# Side-chain choices for a nanobody against a stress-response A/B barrel protein

The target is a stress-response A/B barrel domain-containing protein. The site considered here is a helical surface that mixes hydrophobic side chains with polar and charged ones.

Target sequence: MELCLAINLRMEHHVYFWLNEDRQTDHDRVFFEKGIEALLLSPNVASSHWGKPAATPERTVTDHSFDYAISLKFDSIESHKSYQEGDPIHDEFISEFKEWWSKVLVMDLA

Starting nanobody sequence: QVQLVESGGGLVQPGGSLRLSCAASGRSFSTRNIASMAWFRQAPGQGLEAVATIFLILGITYYADSVKGRFTISRDNSKNTLYLQMNSLRAEDTAVYYCAARDLRLTDYQYWGQGTLVTVSS

All structures and binding effects described here are computed, and none has been measured in a laboratory. Residues are numbered sequentially along each chain, without an antibody numbering scheme. Every mutation is in the binder, whose three variable loops are CDR1, CDR2 and CDR3. Each step is made from, and compared with, the template, meaning the best design so far. The first template is the starting nanobody, which cannot be placed reliably on the target.

1. What verdict describes the predicted binding consequence of Leu56→Tyr? Decline. This CDR2 position trades an aliphatic side chain for a larger ring bearing a hydroxyl. Neither version has a dependable position on the target, so contacts cannot explain the result.

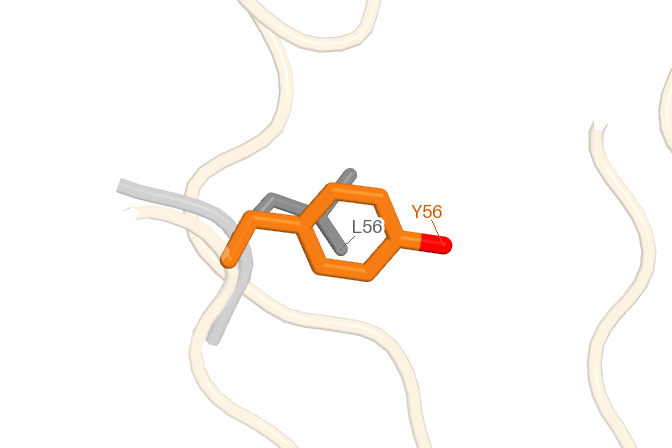
Leu56→Tyr, with the old side chain gray and the new one orange; target residues are blue in close-ups, but none is near enough to appear here. Only one of the repeated predictions is pictured each time, with dashes for its possible hydrogen bonds; only those that persist from model to model count as bonds in the text.

2. Does Leu56→Lys/Leu58→His/Tyr62→Val disrupt the binder's association with the target? Yes, association is predicted to suffer. Two CDR2 leucines become polar, an aromatic ring is lost, and the binding mode stays uncertain. Losing hydrophobic surface may be the cost, though no single mutation can be blamed.

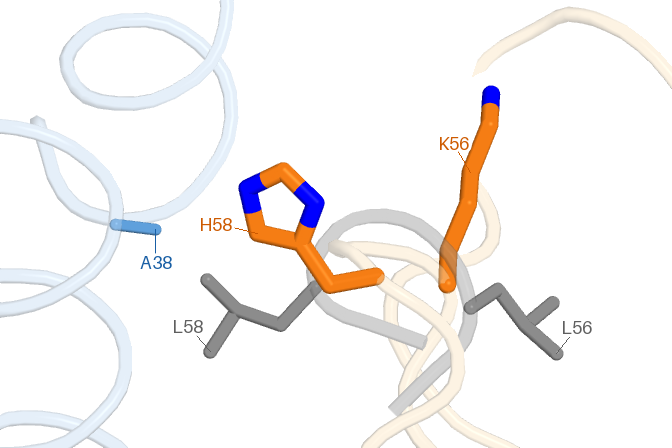
Leu56→Lys/Leu58→His with target Ala38, the old binder overlaid on the new pose.

3. If Leu56→Phe went into the binder, would the complex be more or less stable? Less stable, by prediction, and still without a settled geometry. Phenylalanine lacks the hydroxyl of tyrosine yet also falls short of leucine, which suggests that the bulky ring suits position 56 poorly.

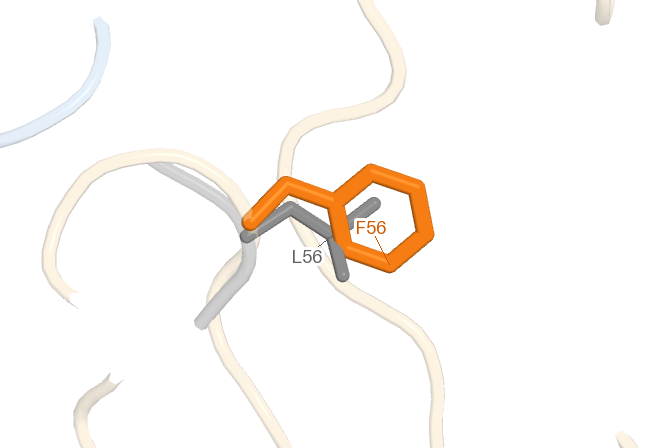
Leu56→Phe, the old binder overlaid on the new pose, with no target residue close enough to draw.

4. What is Arg102→Asn expected to do to binding? Weaken. A long, positive CDR3 side chain becomes short and neutral. The site is rich in acidic residues, so lost attraction is plausible, but neither model is reliable enough to show it.

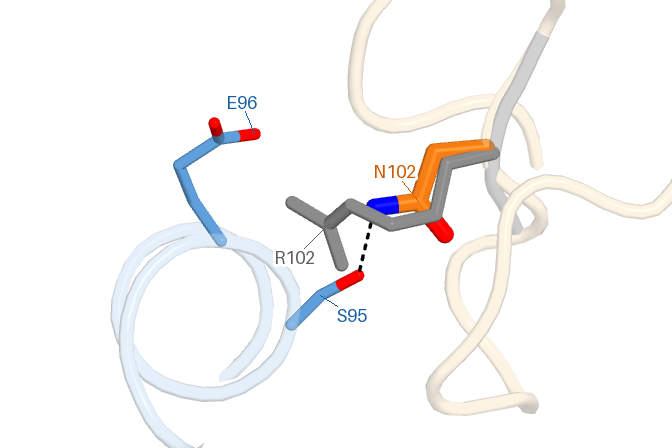
Arg102→Asn with target Ser95 and Glu96, the old binder overlaid on the new pose.

5. Does Tyr62→Phe disrupt association with the target? Yes, modelled association is weaker. The CDR2 ring stays and only its hydroxyl goes, hinting that this polar group is useful. With the binder's placement unresolved, no partner can be assigned to it.

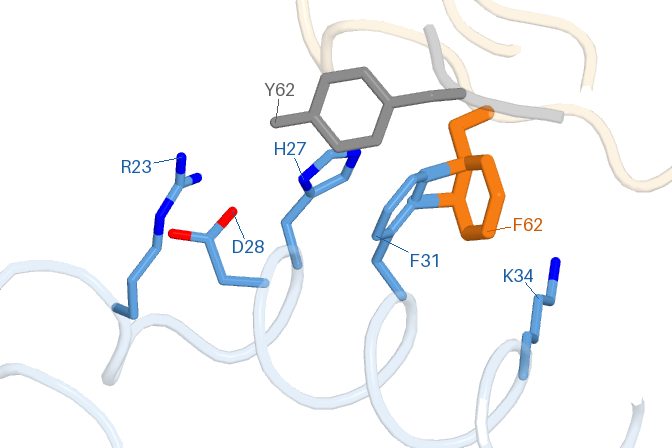
Tyr62→Phe with target Arg23, His27, Asp28, Phe31 and Lys34.

6. Would Ile57→Arg/Leu58→Trp/Tyr62→Leu make the complex more or less stable? Less stable, as computed. CDR2 gains a positive charge and a large indole while losing the ring at position 62. No trustworthy arrangement emerges, and the effects of charge and shape cannot be separated.

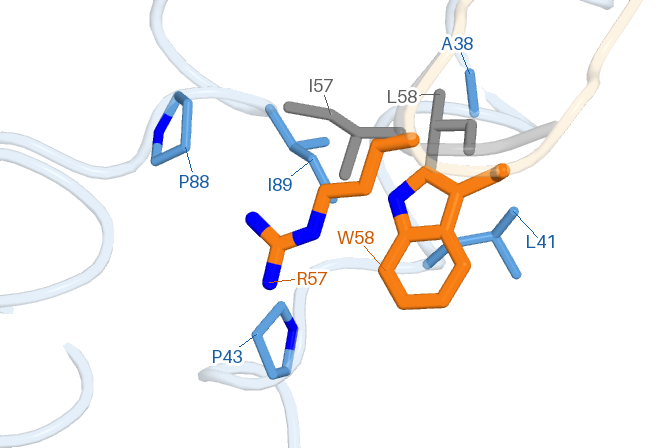
Ile57→Arg/Leu58→Trp with target Ala38, Leu41, Pro43, Pro88 and Ile89, the old binder overlaid on the new pose.

7. Which word sums up the predicted effect of Leu104→Ser on binding? Decline. Serine is small and polar, so CDR3 has less nonpolar surface to bury. That is a possible reason, although neither design docks clearly enough to confirm it.

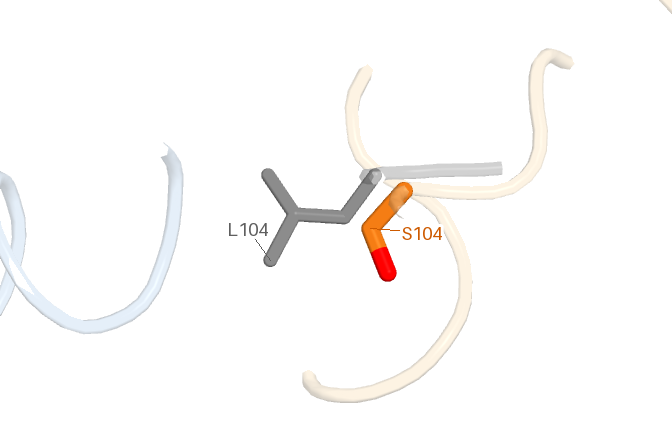
Leu104→Ser, the old binder overlaid on the new pose, with no target residue within drawing range.

8. Is association disrupted by Phe55→Ile/Ile60→Thr/Leu104→Asn? Yes, according to the prediction. An aromatic ring disappears and two aliphatic residues turn polar, with the interface still undefined. The change at position 104 echoes step 7, but either CDR2 mutation could also contribute.

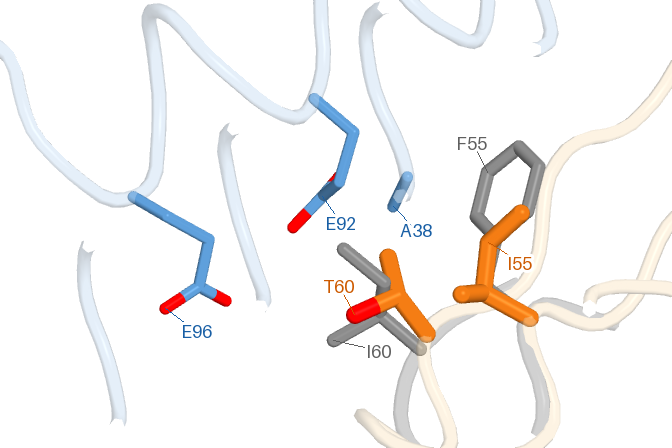
Phe55→Ile/Ile60→Thr with target Ala38, Glu92 and Glu96, the old binder overlaid on the new pose.

9. With Phe55→Val/Ile57→Tyr/Asp103→Arg in the binder, is the complex more or less stable? It is predicted to be less stable. CDR2 loses one ring and gains another, while a CDR3 charge reverses. There are no dependable contacts to consult, and the verdict applies only to the combination.

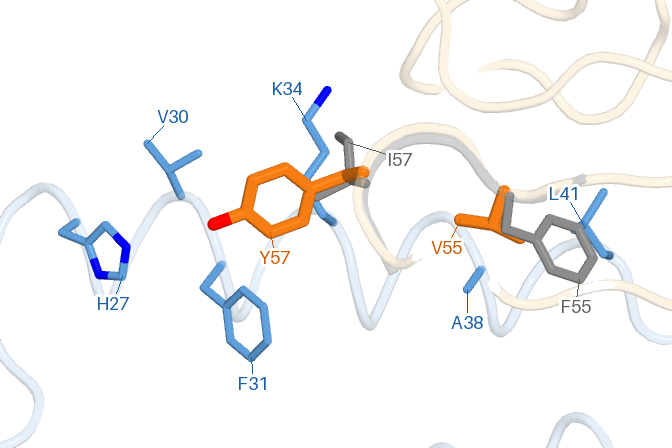
Phe55→Val/Ile57→Tyr with target residues including Phe31, Lys34 and Ala38, the old binder overlaid on the new pose.

10. What, is the computed binding consequence of Ile57→Lys? Decline. A branched hydrophobic residue becomes flexible and positive, and the binder's orientation remains doubtful. Adding positive charge is apparently not enough, even against an acidic site.

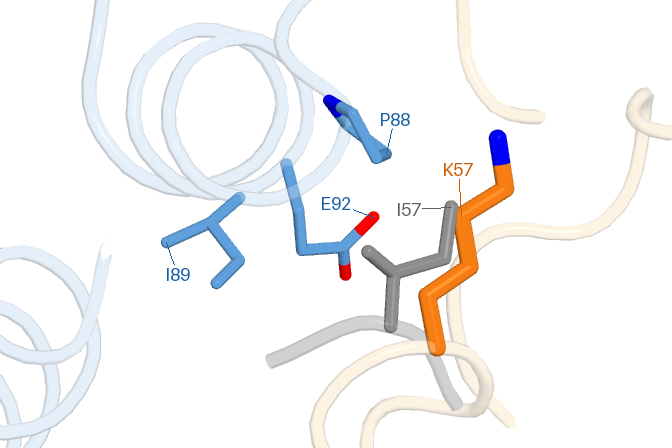
Ile57→Lys with target Pro88, Ile89 and Glu92.

11. Does Thr61→Ser/Tyr62→Ile/Leu104→Thr disrupt association? Yes, weaker association is expected. All three side chains shrink, and the model again leaves the binding mode open. Positions 62 and 104 each respond poorly to a single substitution in earlier steps, so either may be involved.

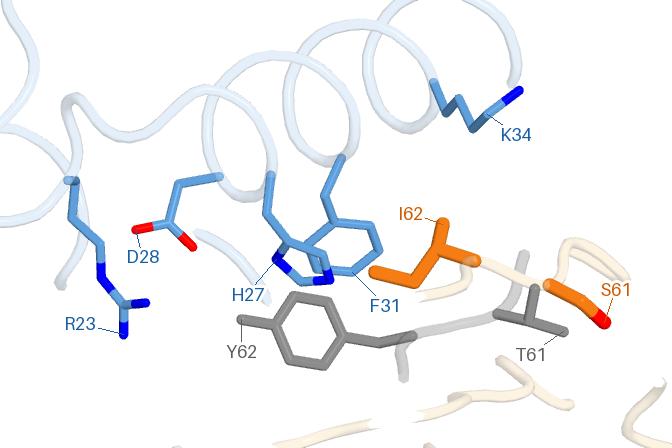
Thr61→Ser/Tyr62→Ile with target Arg23, His27, Asp28, Phe31 and Lys34.

12. If the binder carried Phe55→Lys, would the complex be more or less stable? Less stable, in the calculation. No firm contacts are available, but this mutation stands alone, unlike those at position 55 in steps 8 and 9. A flexible, charged chain seems a poor substitute for the flat ring.

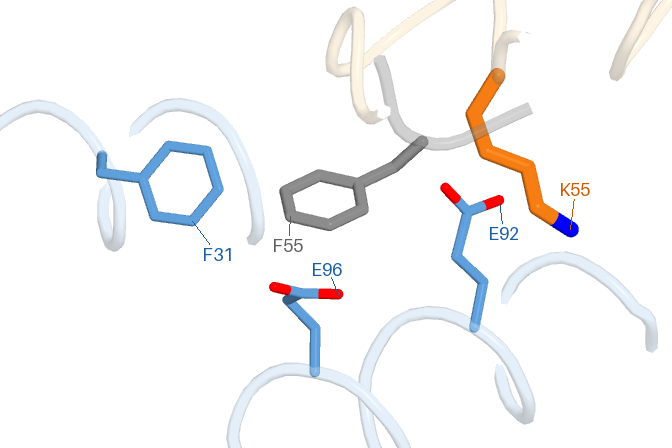
Phe55→Lys with target Phe31, Glu92 and Glu96.

13. What verdict captures the modelled effect of Leu58→Asp/Tyr62→Leu/Arg102→Ser on binding? Decline. Adding an acid and removing an arginine make the binder more negative, which may suit this surface badly, though its placement is too uncertain to tell. The starting nanobody remains the template.

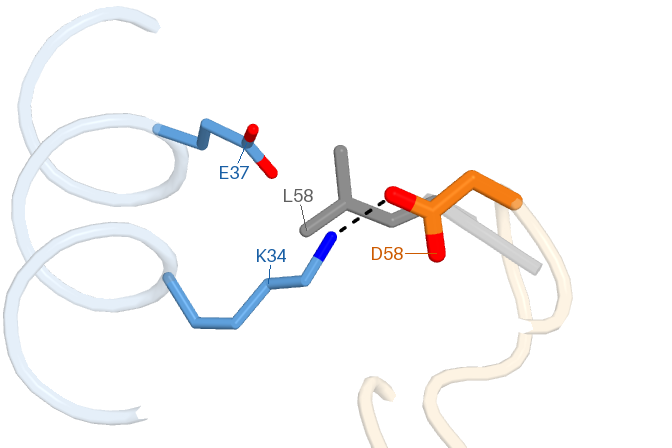
Leu58→Asp with target Lys34 and Glu37, the old binder overlaid on the new pose.

14. Does Ile57→Tyr disrupt the binder's association with the target? No, association is predicted to improve. The isoleucine version has no reliable placement, whereas this one settles onto the helices. Binder Tyr57 rests against target Pro88, Ile89 and Glu92 and makes a backbone hydrogen bond to that glutamate. Aromatic rings often stack well on proline, and this packing may steady the loop. The same mutation appears in step 9, where its companions apparently outweigh its benefit. This variant becomes the template.

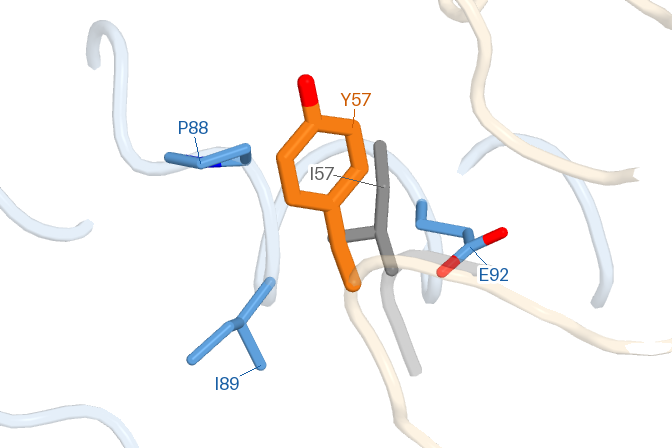
Ile57→Tyr with target Pro88, Ile89 and Glu92.

15. Would Leu104→Trp leave the complex more or less stable? Far less stable, by prediction. In the template, binder Leu104 nestles against target Pro88, Asp91 and Glu92, but with tryptophan the binder loses its defined position altogether. The indole is probably too large for the space. Since serine also fares poorly in step 7, a medium-sized hydrophobic side chain seems to fit best, and leucine stays.

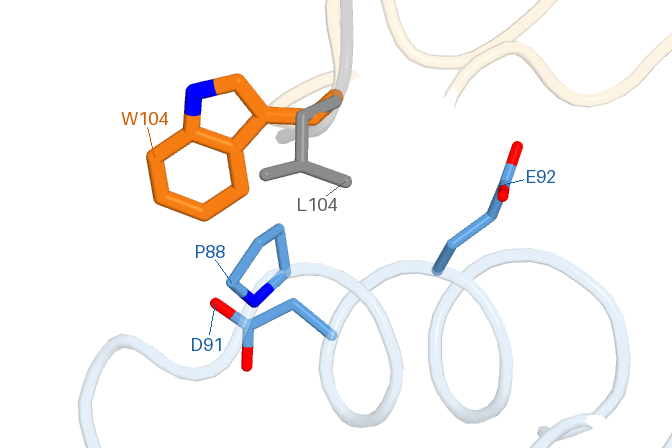
Leu104→Trp with target Pro88, Asp91 and Glu92, the variant overlaid on the template's pose.

16. What verdict describes the expected binding consequence of Phe55→Tyr? Improvement. Both rings lie against target Phe31, Glu92 and Glu96, but tyrosine adds a hydrogen bond to Glu96. Binder Arg102 also gains a salt bridge with that glutamate while giving up a hydrogen bond to target Ser95. The benefit likely comes from keeping the aromatic packing while offering the acid a hydrogen-bond donor. Tyr55 joins Tyr57 in the template.

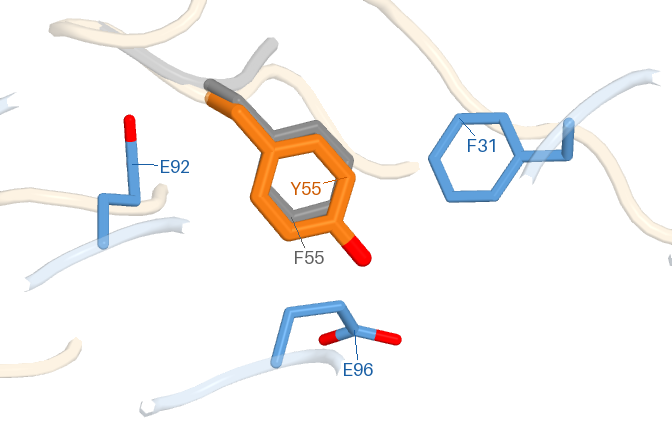
Phe55→Tyr with target Phe31, Glu92 and Glu96.

17. Does Ile60→Val disrupt association with the target? Yes, computed association weakens. Both side chains touch target Phe31, and binder Arg102 even regains its hydrogen bond to target Ser95, so the contacts offer no clear explanation. Valine is one carbon smaller and may cover the target's ring less fully. The template keeps isoleucine.

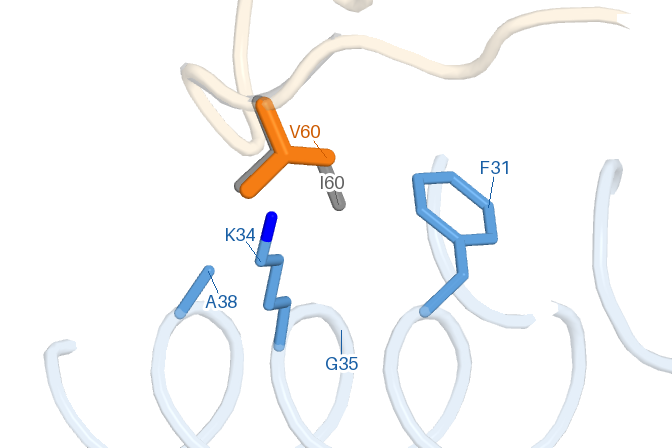
Ile60→Val with target Phe31, Lys34, Gly35 and Ala38.

18. If Tyr57→Ile went into the binder, would the complex be more or less stable? Much less stable, as modelled. The tyrosine sits on target Pro88, Ile89 and Glu92, and without it the binder can no longer be placed with confidence. This reverses step 14 and shows that binder Tyr55 does not compensate. The ring at position 57 appears to act as an anchor, and it is retained.

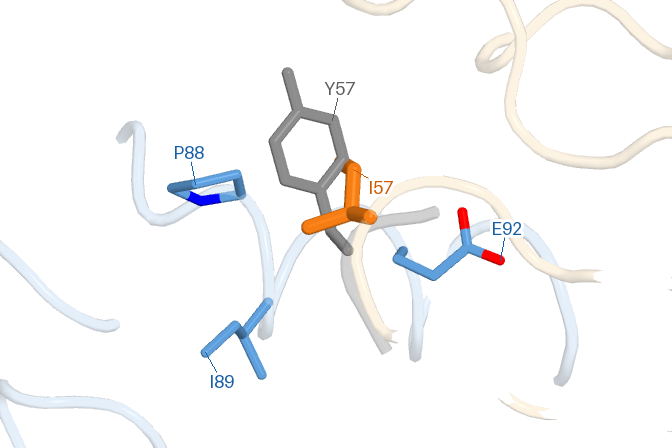
Tyr57→Ile with target Pro88, Ile89 and Glu92.

19. Which word describes the predicted binding consequence of Ala35→Gly/Asp103→Arg/Tyr109→Phe? Improvement, and a large one. In CDR1, Ala35 leans on target Glu92, which the glycine only grazes. In CDR3, Asp103 has no lasting target contact and its replacement just brushes target Ser95, while neither ring at position 109 engages the target steadily. Elsewhere, binder Arg102 now presses against target Ser95, and binder Arg105 gains a hydrogen bond between its main chain and that of target Asp91. Against this, binder Tyr62 loses a hydrogen bond to target Asp28, and binder Lys68 approaches the similarly charged target Lys34. The gain may be indirect, through reseated loops or a more positive CDR3 facing an acidic helix, but no one mutation can take the credit. All three are carried forward.

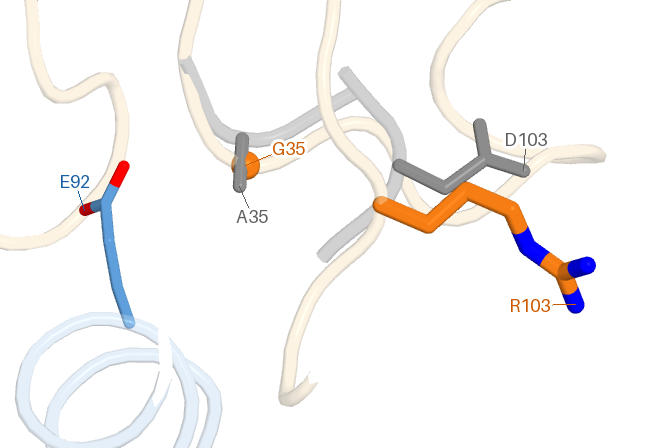
Ala35→Gly/Asp103→Arg with target Glu92.

The best design overall is the variant from step 19, which differs from the start by Ala35→Gly/Phe55→Tyr/Ile57→Tyr/Asp103→Arg/Tyr109→Phe. It is predicted to bind far better than the starting nanobody, and its interface is modelled with confidence.

Final nanobody sequence: QVQLVESGGGLVQPGGSLRLSCAASGRSFSTRNIGSMAWFRQAPGQGLEAVATIYLYLGITYYADSVKGRFTISRDNSKNTLYLQMNSLRAEDTAVYYCAARRLRLTDFQYWGQGTLVTVSS

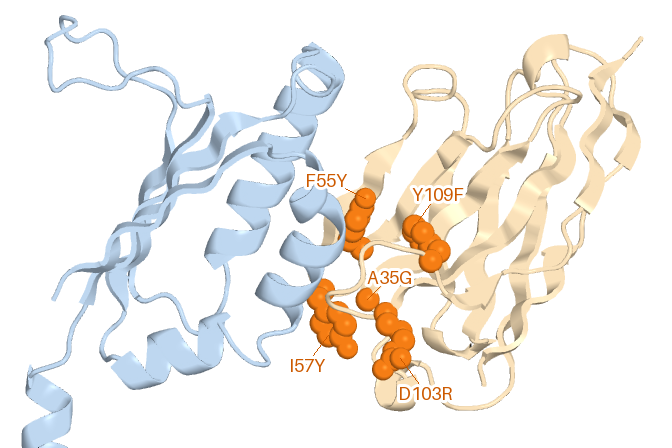
The final complex, with the target pale blue, the binder pale orange and the side chains that differ from the start as orange spheres.

Against this target, the predictions favor a CDR2 that combines aromatic packing with hydrogen bonds to acids. Tyrosine at binder position 57 covers target Pro88 and Ile89, and tyrosine at 55 meets target Phe31 while bonding to Glu96. The backbone of binder residues 56 to 58 holds target Glu92. Binder Leu58 lies among target Ala38, Ile89 and Phe93, while binder Ile60 and Tyr62 both contact target Phe31. Binder Tyr62 also reaches target His27, as do framework residues Tyr63 and Asp65.

In CDR3, the predictions favor leucine at 104 and positive side chains facing the target's acids, with binder Arg102 paired to target Glu96 and binder Arg105 to target Asp91. The loop's backbone bonds to target Ser95, and binder Thr107 bonds to target Glu99, although positions 105 to 107 are never varied here. Binder Gly35, Arg103 and Phe109 are favored as a set.

The predictions disfavor aromatic rings at binder position 56, lysine at 55 or 57, isoleucine at 57, valine at 60, loss of the hydroxyl at 62, asparagine at 102, and either a small polar or a very bulky side chain at 104.